The target is Thioesterase-3, a bacterial enzyme. The site considered here brings together its N-terminal loop, a stretch of beta strand, parts of neighbouring helices and its C-terminal tail.

Target sequence: MEYLTEIKVRGYHADFYGHVNNARYLEFFEEDRWAHLESNIDLMEWVAKGQIFLVVNINVNYRKAVGVGEIINVSTEIEKIGSKSAVLLQKIVLKRTGEVAADARITFVIADRSGRAMALEGEVREQIERLGSSVLN

The binder is an antibody Fv, which starts as: VH: QVQLVQSGAEVKKPGASVKVSCKASGYNFTIKFINWVRQAPGQGLEWMGEISPSSGKTYYDEKFQGRVTMTRDTSISTAYMELSRLRSDDTAVYYCARIDGMGKGSLAYWGQGTTVTVSS VL: DIQMTQSPSFLSASVGDRVTITCRASQSIKKNLAWYQQKPEKAPKRLIYKAYKSKSGVPSRFSGSGSGTEFTLTISSLQPEDFATYYCQQSNKLPLTFGQGTKLEIK

Modelled complex:
């Protein structure tokens, strides 16, 4: 899976025994979601139209401890588009071994200007479906 | 593991049509667009278009508009590319490919290619 | 359409050499550029995405750089298996477009 975020694990990421604290994994996932926004200026234009991505659930599996000094790659892809929400699959992978250290399913909704979640239909659904396209225009 | 497996080689006469298949496995077929790329002998890579397996919506390169039709059958996770009114310069290897990412991604997974030969 | 121009079209080099291939876009594509390696009668294989990133399993001798309109693929120490044709490809705007290719041959 393509990654946009690479992080070298430092002492301040780790707990007493030198392994990444579980909350840091969520921050690493968020970095990669932001990397996608920064890399895809069309997504920023979409957000500027008042369509706001809101994370409403995170389900994380911690599969392997990650030590200080390791390099990790964080990746994101669309996994499912439902009637009211969509799911991203995110992974944190050890660069050295290729092993999955953590994976997460991130459920998001699109909120309108009033802050209410929109049904994923018509133009909104088409826009989300284009996340599987080579280009988001 | 993602795999894209294409139909076998075809030999066609000018004016005929060809339909190439691309069977996907190892992922949710409906979420990722399938791209079609061709390569004439000794030449570079040429993007033909893409299809959304979810909606069936297509985007074609202008040079193939009116001759190419891309379709899919989600029940068997298979995409199709049909090129009509074939000419000798349509002789090429035809690839299906999929991105490995979200949005402005690159083509990480490729089928093995299908050789189409157009000769009189 | 965004035109992608590679240089050189042909390159002769020896095992152990440092090799550089350049790709130029007709308008800014930011970092939306990939590099592919293709051997005869094989499908292209992606080496680099987002101008400079690679997946585990791609040899570290391959590196990419650039942003905007000018991009470079570097092979730091050429190996026998690296003799192939290399393509750049932009994904900033449809239609997707490839460079014309650079054939890298043994000297």

Every structure and binding outcome below comes from prediction, and none has been measured. Heavy and light chain residues carry the prefixes H: and L:, while residues without a prefix belong to the target. Numbering runs sequentially along each chain and follows no antibody scheme. Each variant is compared with the template, meaning the best design up to that point, and a substitution is kept only if it comes out ahead.

## Lysine at H:31

What does H:I31K, a positive charge in CDR-H1, do to the design? It comes out far behind in the prediction. H:Ile31 rests against the target strand at Ile78, Glu79 and Lys80, whereas the lysine variant cannot be placed reliably. Glu79 may look like a partner, but Lys80 is next door, and a flexible, charged side chain probably replaces compact nonpolar packing poorly.

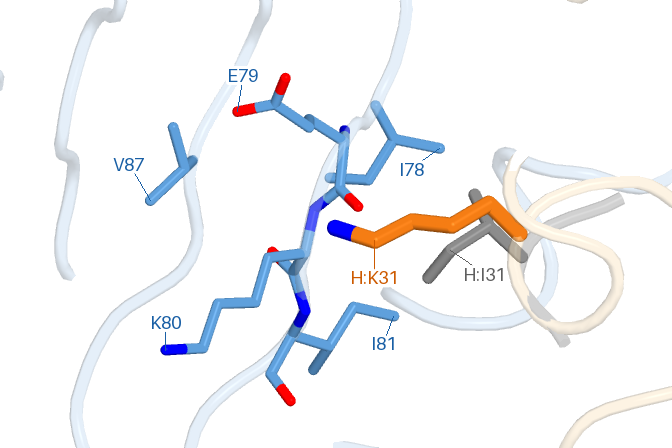
H:I31K is overlaid on the template's pose, with the old side chain gray, the new one orange and target residues, including Ile78, Glu79 and Lys80, blue. In every panel, a dashed line is a polar contact in that particular model; the text goes by what most predictions agree on, which may be fewer bonds.

## Aspartate at L:91

How does L:S91D fare in CDR-L3? The prediction puts it far behind, with no dependable model of the complex. L:Ser91 only grazes Ser134 and Val135 of the target's tail, but light contact does not make a position free to change. A carboxylate here may have to shed water with no positive charge on those residues to compensate.

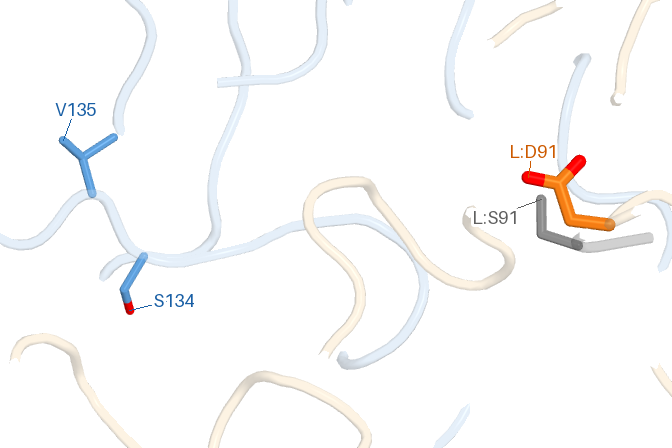
L:S91D is shown beside target Ser134 and Val135.

## Asparagine at H:50

Can a shorter, neutral side chain serve in CDR-H2, as in H:E50N? This variant falls far behind in the prediction. H:Glu50 hydrogen bonds to Ser133 and Ser134, including the backbone of the latter, and with asparagine the binding mode becomes uncertain. Glutamate's reach and its strength as a hydrogen bond acceptor may both be needed.

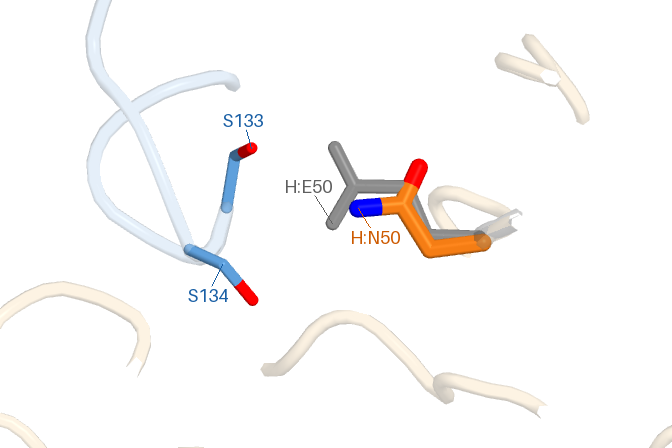
H:E50N is overlaid on the template's pose next to target Ser133 and Ser134.

## Arginine at H:33

What happens when H:F33R trades a CDR-H1 ring for a charge? The design lands far behind, and its predicted placement is unreliable. H:Phe33 lies against Arg130, Gly132 and Ser133, and its backbone hydrogen bonds to that of Gly132. A flat ring plausibly suits the surface exposed by a glycine, while arginine would bring like charge toward Arg130.

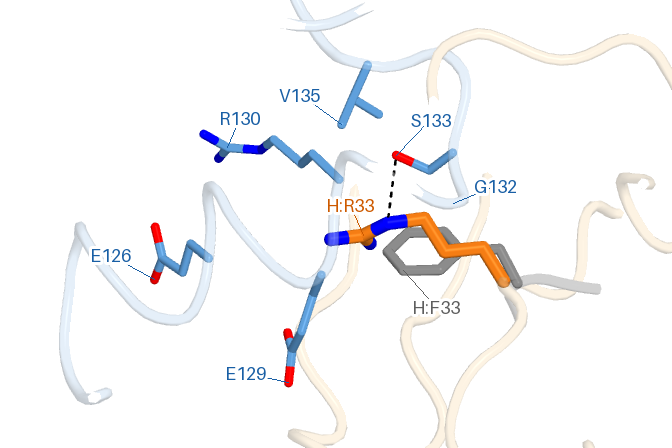
H:F33R is shown with target residues including Glu129, Arg130, Gly132 and Ser133.

## Tryptophan at H:31

Does a larger hydrophobic side chain, H:I31W, suit CDR-H1? In the prediction it comes out far behind. No trustworthy arrangement replaces isoleucine's packing on Ile78, Glu79 and Lys80. Hydrophobicity alone seems insufficient, and the broad, rigid indole may be a poor match for the shape of the strand.

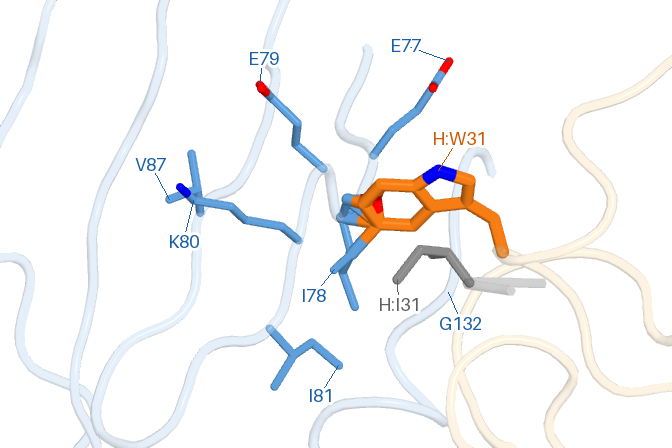
H:I31W is shown against the target strand from Glu77 to Ile81.

## Valine at H:31

Does a smaller hydrophobic side chain, H:I31V, suit the same position? It comes out ahead in the prediction, and this variant becomes the template. Valine keeps the contacts with Ile78, Glu79 and Lys80 and adds Ile81. It retains isoleucine's branched, nonpolar character with one carbon fewer, which may let the loop settle more closely along the strand.

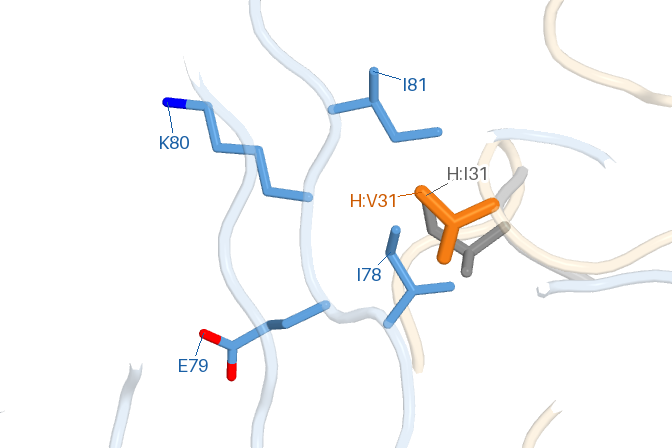
H:I31V is shown with target Ile78, Glu79, Lys80 and Ile81.

## Tryptophan at L:94

What does L:L94W bring to CDR-L3? The variant moves ahead in the prediction, so the substitution joins H:I31V in the template. Leucine touches Val135, while tryptophan spreads over Val135 and Leu136, plausibly covering more of the tail's nonpolar surface. Nearby, H:Glu50 picks up a hydrogen bond to the Ser134 backbone, as seen in the starting design, and L:Leu96 loses its contact with Ser134.

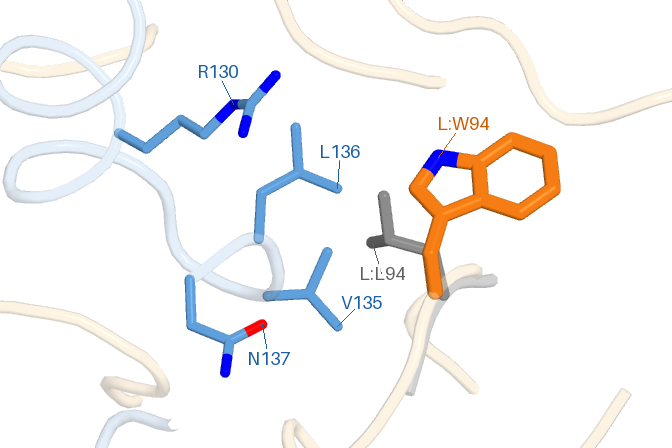
L:L94W is shown near target Arg130, Val135, Leu136 and Asn137.

## Arginine at H:32

Does it matter when H:K32R exchanges one positive residue for another in CDR-H1? It does, and the variant comes out behind in the prediction. H:Lys32 packs against Glu77 and forms a salt bridge with it. Arginine does the same, and also touches Ile78 and hydrogen bonds to its backbone. These richer contacts do not explain the setback.

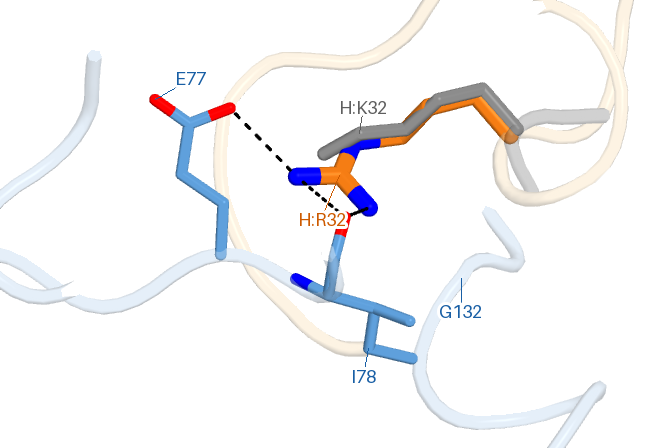
H:K32R is shown with target Glu77, Ile78 and Gly132.

## Glutamine at H:28

How does the design respond when H:N28Q lengthens an amide in CDR-H1? The prediction places it behind the template. H:Asn28 hydrogen bonds to the backbone of Glu79, whereas glutamine reaches the backbone of Ile81 and leans on Lys80. H:Lys32 also stops packing against Glu77, suggesting that the extra length shifts how the loop sits on the strand.

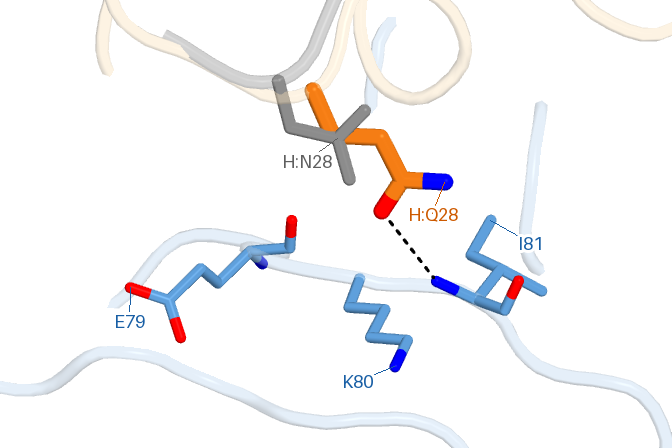
H:N28Q is shown beside target Glu79, Lys80 and Ile81.

## Asparagine at L:49

What is the effect of a framework substitution, L:Y49N? It leaves the design far behind in the prediction, without a settled binding mode. Although outside the CDRs, L:Tyr49 lies against Glu2 and Tyr3 and hydrogen bonds to the Tyr3 backbone. Asparagine can form hydrogen bonds too, but probably lacks the reach and surface to hold this loop.

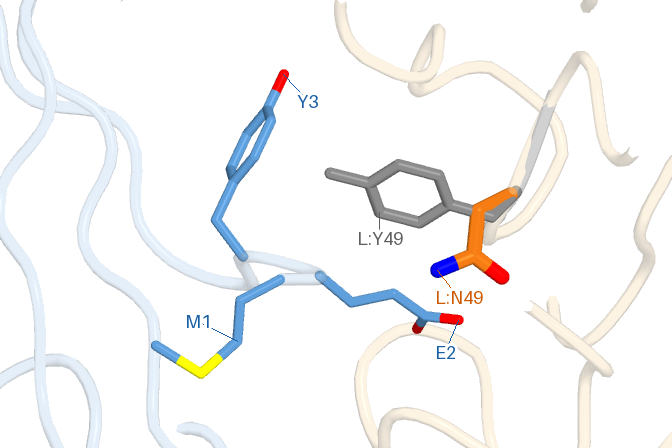
L:Y49N is overlaid on the template's pose near target Met1, Glu2 and Tyr3.

## Leucine at H:101

What follows when H:G101L adds a side chain to CDR-H3? The variant comes out behind in the prediction. Glycine only brushes Glu2, Thr76, Glu77 and Leu131. Leucine packs against Glu2, Tyr3, Leu4 and His36, and L:Arg46 now meets Glu2. However, Glu77 loses its salt bridge with H:Arg98 and its packing with H:Lys32, and H:Asp100 no longer rests on Met1. The new contacts appear to be worth less than those they displace.

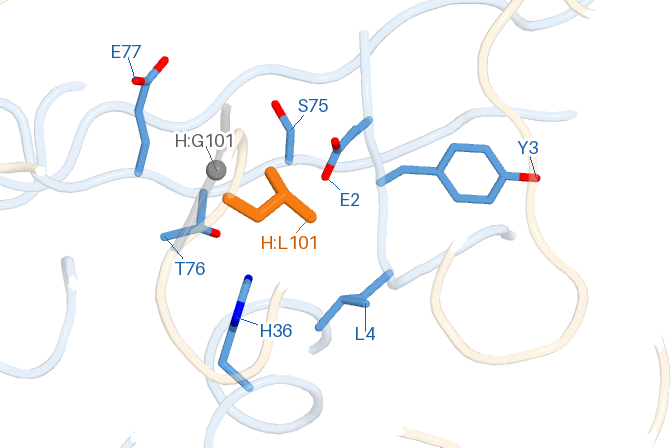
H:G101L is shown among target residues including Glu2, Tyr3, Leu4, His36 and Glu77.

## Tyrosine at H:31

How does a ring bearing a hydroxyl fare, in H:V31Y? It ends up behind the template in the prediction. Tyrosine keeps valine's contacts from Ile78 to Ile81 and adds a hydrogen bond to the Ile81 backbone, while H:Lys104 gains one to the Ser39 backbone. The salt bridge between H:Arg98 and Glu77 disappears, so accommodating the ring may carry a cost elsewhere.

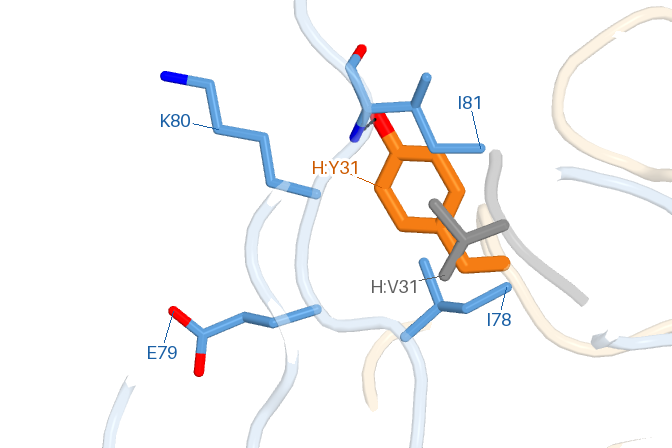
H:V31Y is shown along the target strand from Ile78 to Ile81.

## Phenylalanine at H:102

Is an aromatic residue a match for methionine in CDR-H3, as in H:M102F? The prediction puts this variant far behind. H:Met102 nestles among His36, Thr76, Glu77, Ile78, Leu88 and Leu131. Phenylalanine keeps all but Leu88, and its backbone hydrogen bonds to His36. A flexible chain may reach where a ring cannot, though so modest a change in contacts hardly accounts for so large a drop.

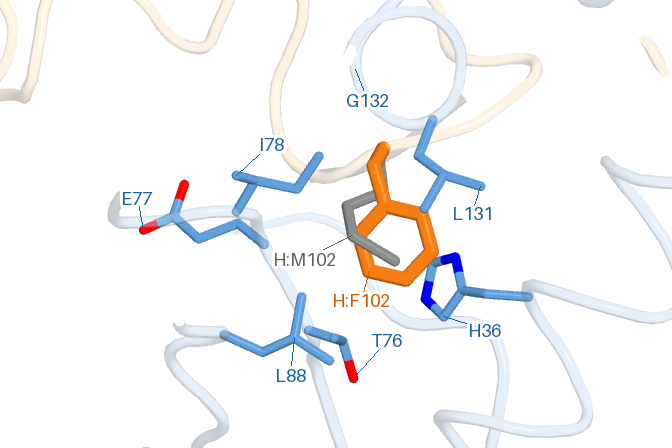
H:M102F is shown among target residues including His36, Thr76, Leu88 and Leu131.

## Histidine at H:31

What about a smaller, polar ring in CDR-H1, with H:V31H? It comes out far behind in the prediction, and valine's packing from Ile78 to Ile81 gives way to an uncertain placement. Histidine is smaller than tyrosine yet costs more, so size cannot be the whole story. Shape and nonpolar character probably matter together here.

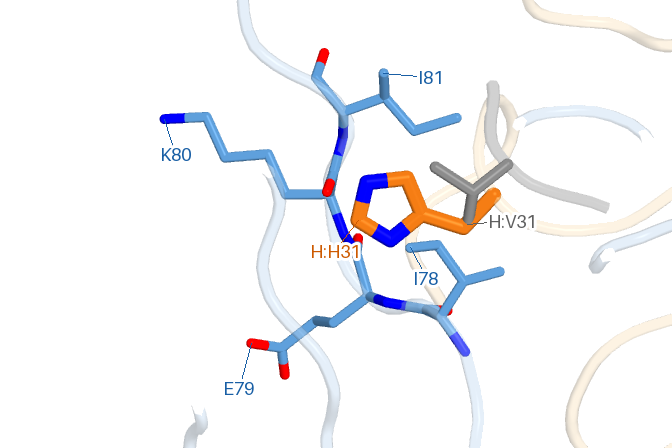
H:V31H is overlaid on the template's pose with target Ile78, Glu79, Lys80 and Ile81.

## Glutamate at L:55

What does reversing a charge in CDR-L2 with L:K55E do? The variant comes out ahead in the prediction and becomes the template. Lysine simply packs against Met1, while glutamate hydrogen bonds to its backbone. An acid plausibly suits the positive amino terminus of the chain as modelled. Elsewhere, H:Lys104 gains packing on Asn40, H:Met102 loses contact with Ile78, and L:Lys53 gives up its hydrogen bond to the Leu4 backbone.

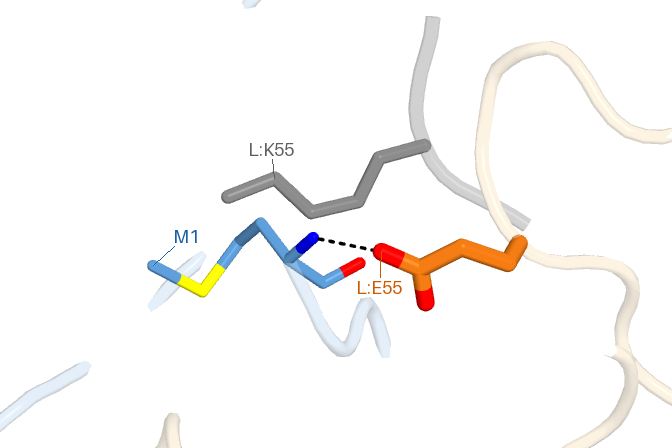
L:K55E is shown beside target Met1.

## What the predictions favor

The best design overall carries H:I31V, L:L94W and L:K55E. It comes out far ahead of the starting design in the prediction, and its interface is modelled with confidence.

Its sequence is: VH: QVQLVQSGAEVKKPGASVKVSCKASGYNFTVKFINWVRQAPGQGLEWMGEISPSSGKTYYDEKFQGRVTMTRDTSISTAYMELSRLRSDDTAVYYCARIDGMGKGSLAYWGQGTTVTVSS VL: DIQMTQSPSFLSASVGDRVTITCRASQSIKKNLAWYQQKPEKAPKRLIYKAYKSESGVPSRFSGSGSGTEFTLTISSLQPEDFATYYCQQSNKWPLTFGQGTKLEIK

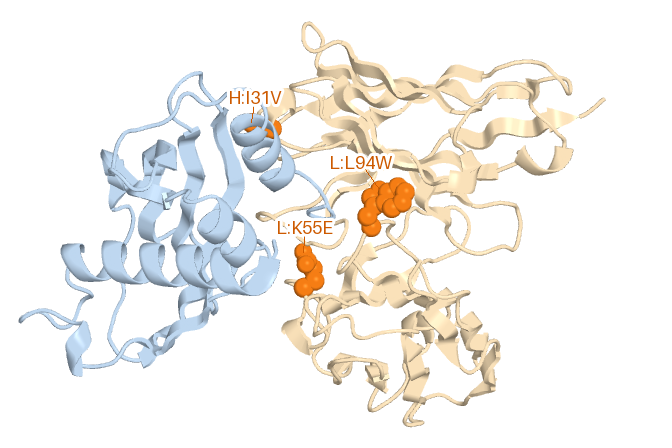
The whole final complex is shown with the target pale blue, the binder pale orange and the side chains of H:Val31, L:Trp94 and L:Glu55 as orange spheres.

Along the target strand, the predictions favor a compact, branched, nonpolar residue at H:31, with valine the best of those tried. Beside it, H:Asn28 meets the Glu79 backbone, and H:Lys32 and H:Arg98 pair with Glu77. The surface formed by His36, Thr76, Leu88 and Leu131 prefers flexible methionine to phenylalanine at H:102, with glycine retained at H:101.

At the C-terminal tail, they favor an aromatic ring at H:33 over Gly132, glutamate at H:50 for Ser133 and Ser134, and a small neutral residue at L:91. A broad hydrophobic side chain suits L:94, which rests on Val135 in the final model, although its Leu136 contact does not persist. At the N-terminus, they favor tyrosine at L:49 and an acid at L:55.

They argue against rings or lysine at H:31, arginine at H:33, aspartate at L:91, shortening H:50 or L:49, and lengthening H:28 or H:32. Added contacts are no guarantee of better predicted binding, particularly when they come at the expense of the interactions around Glu77.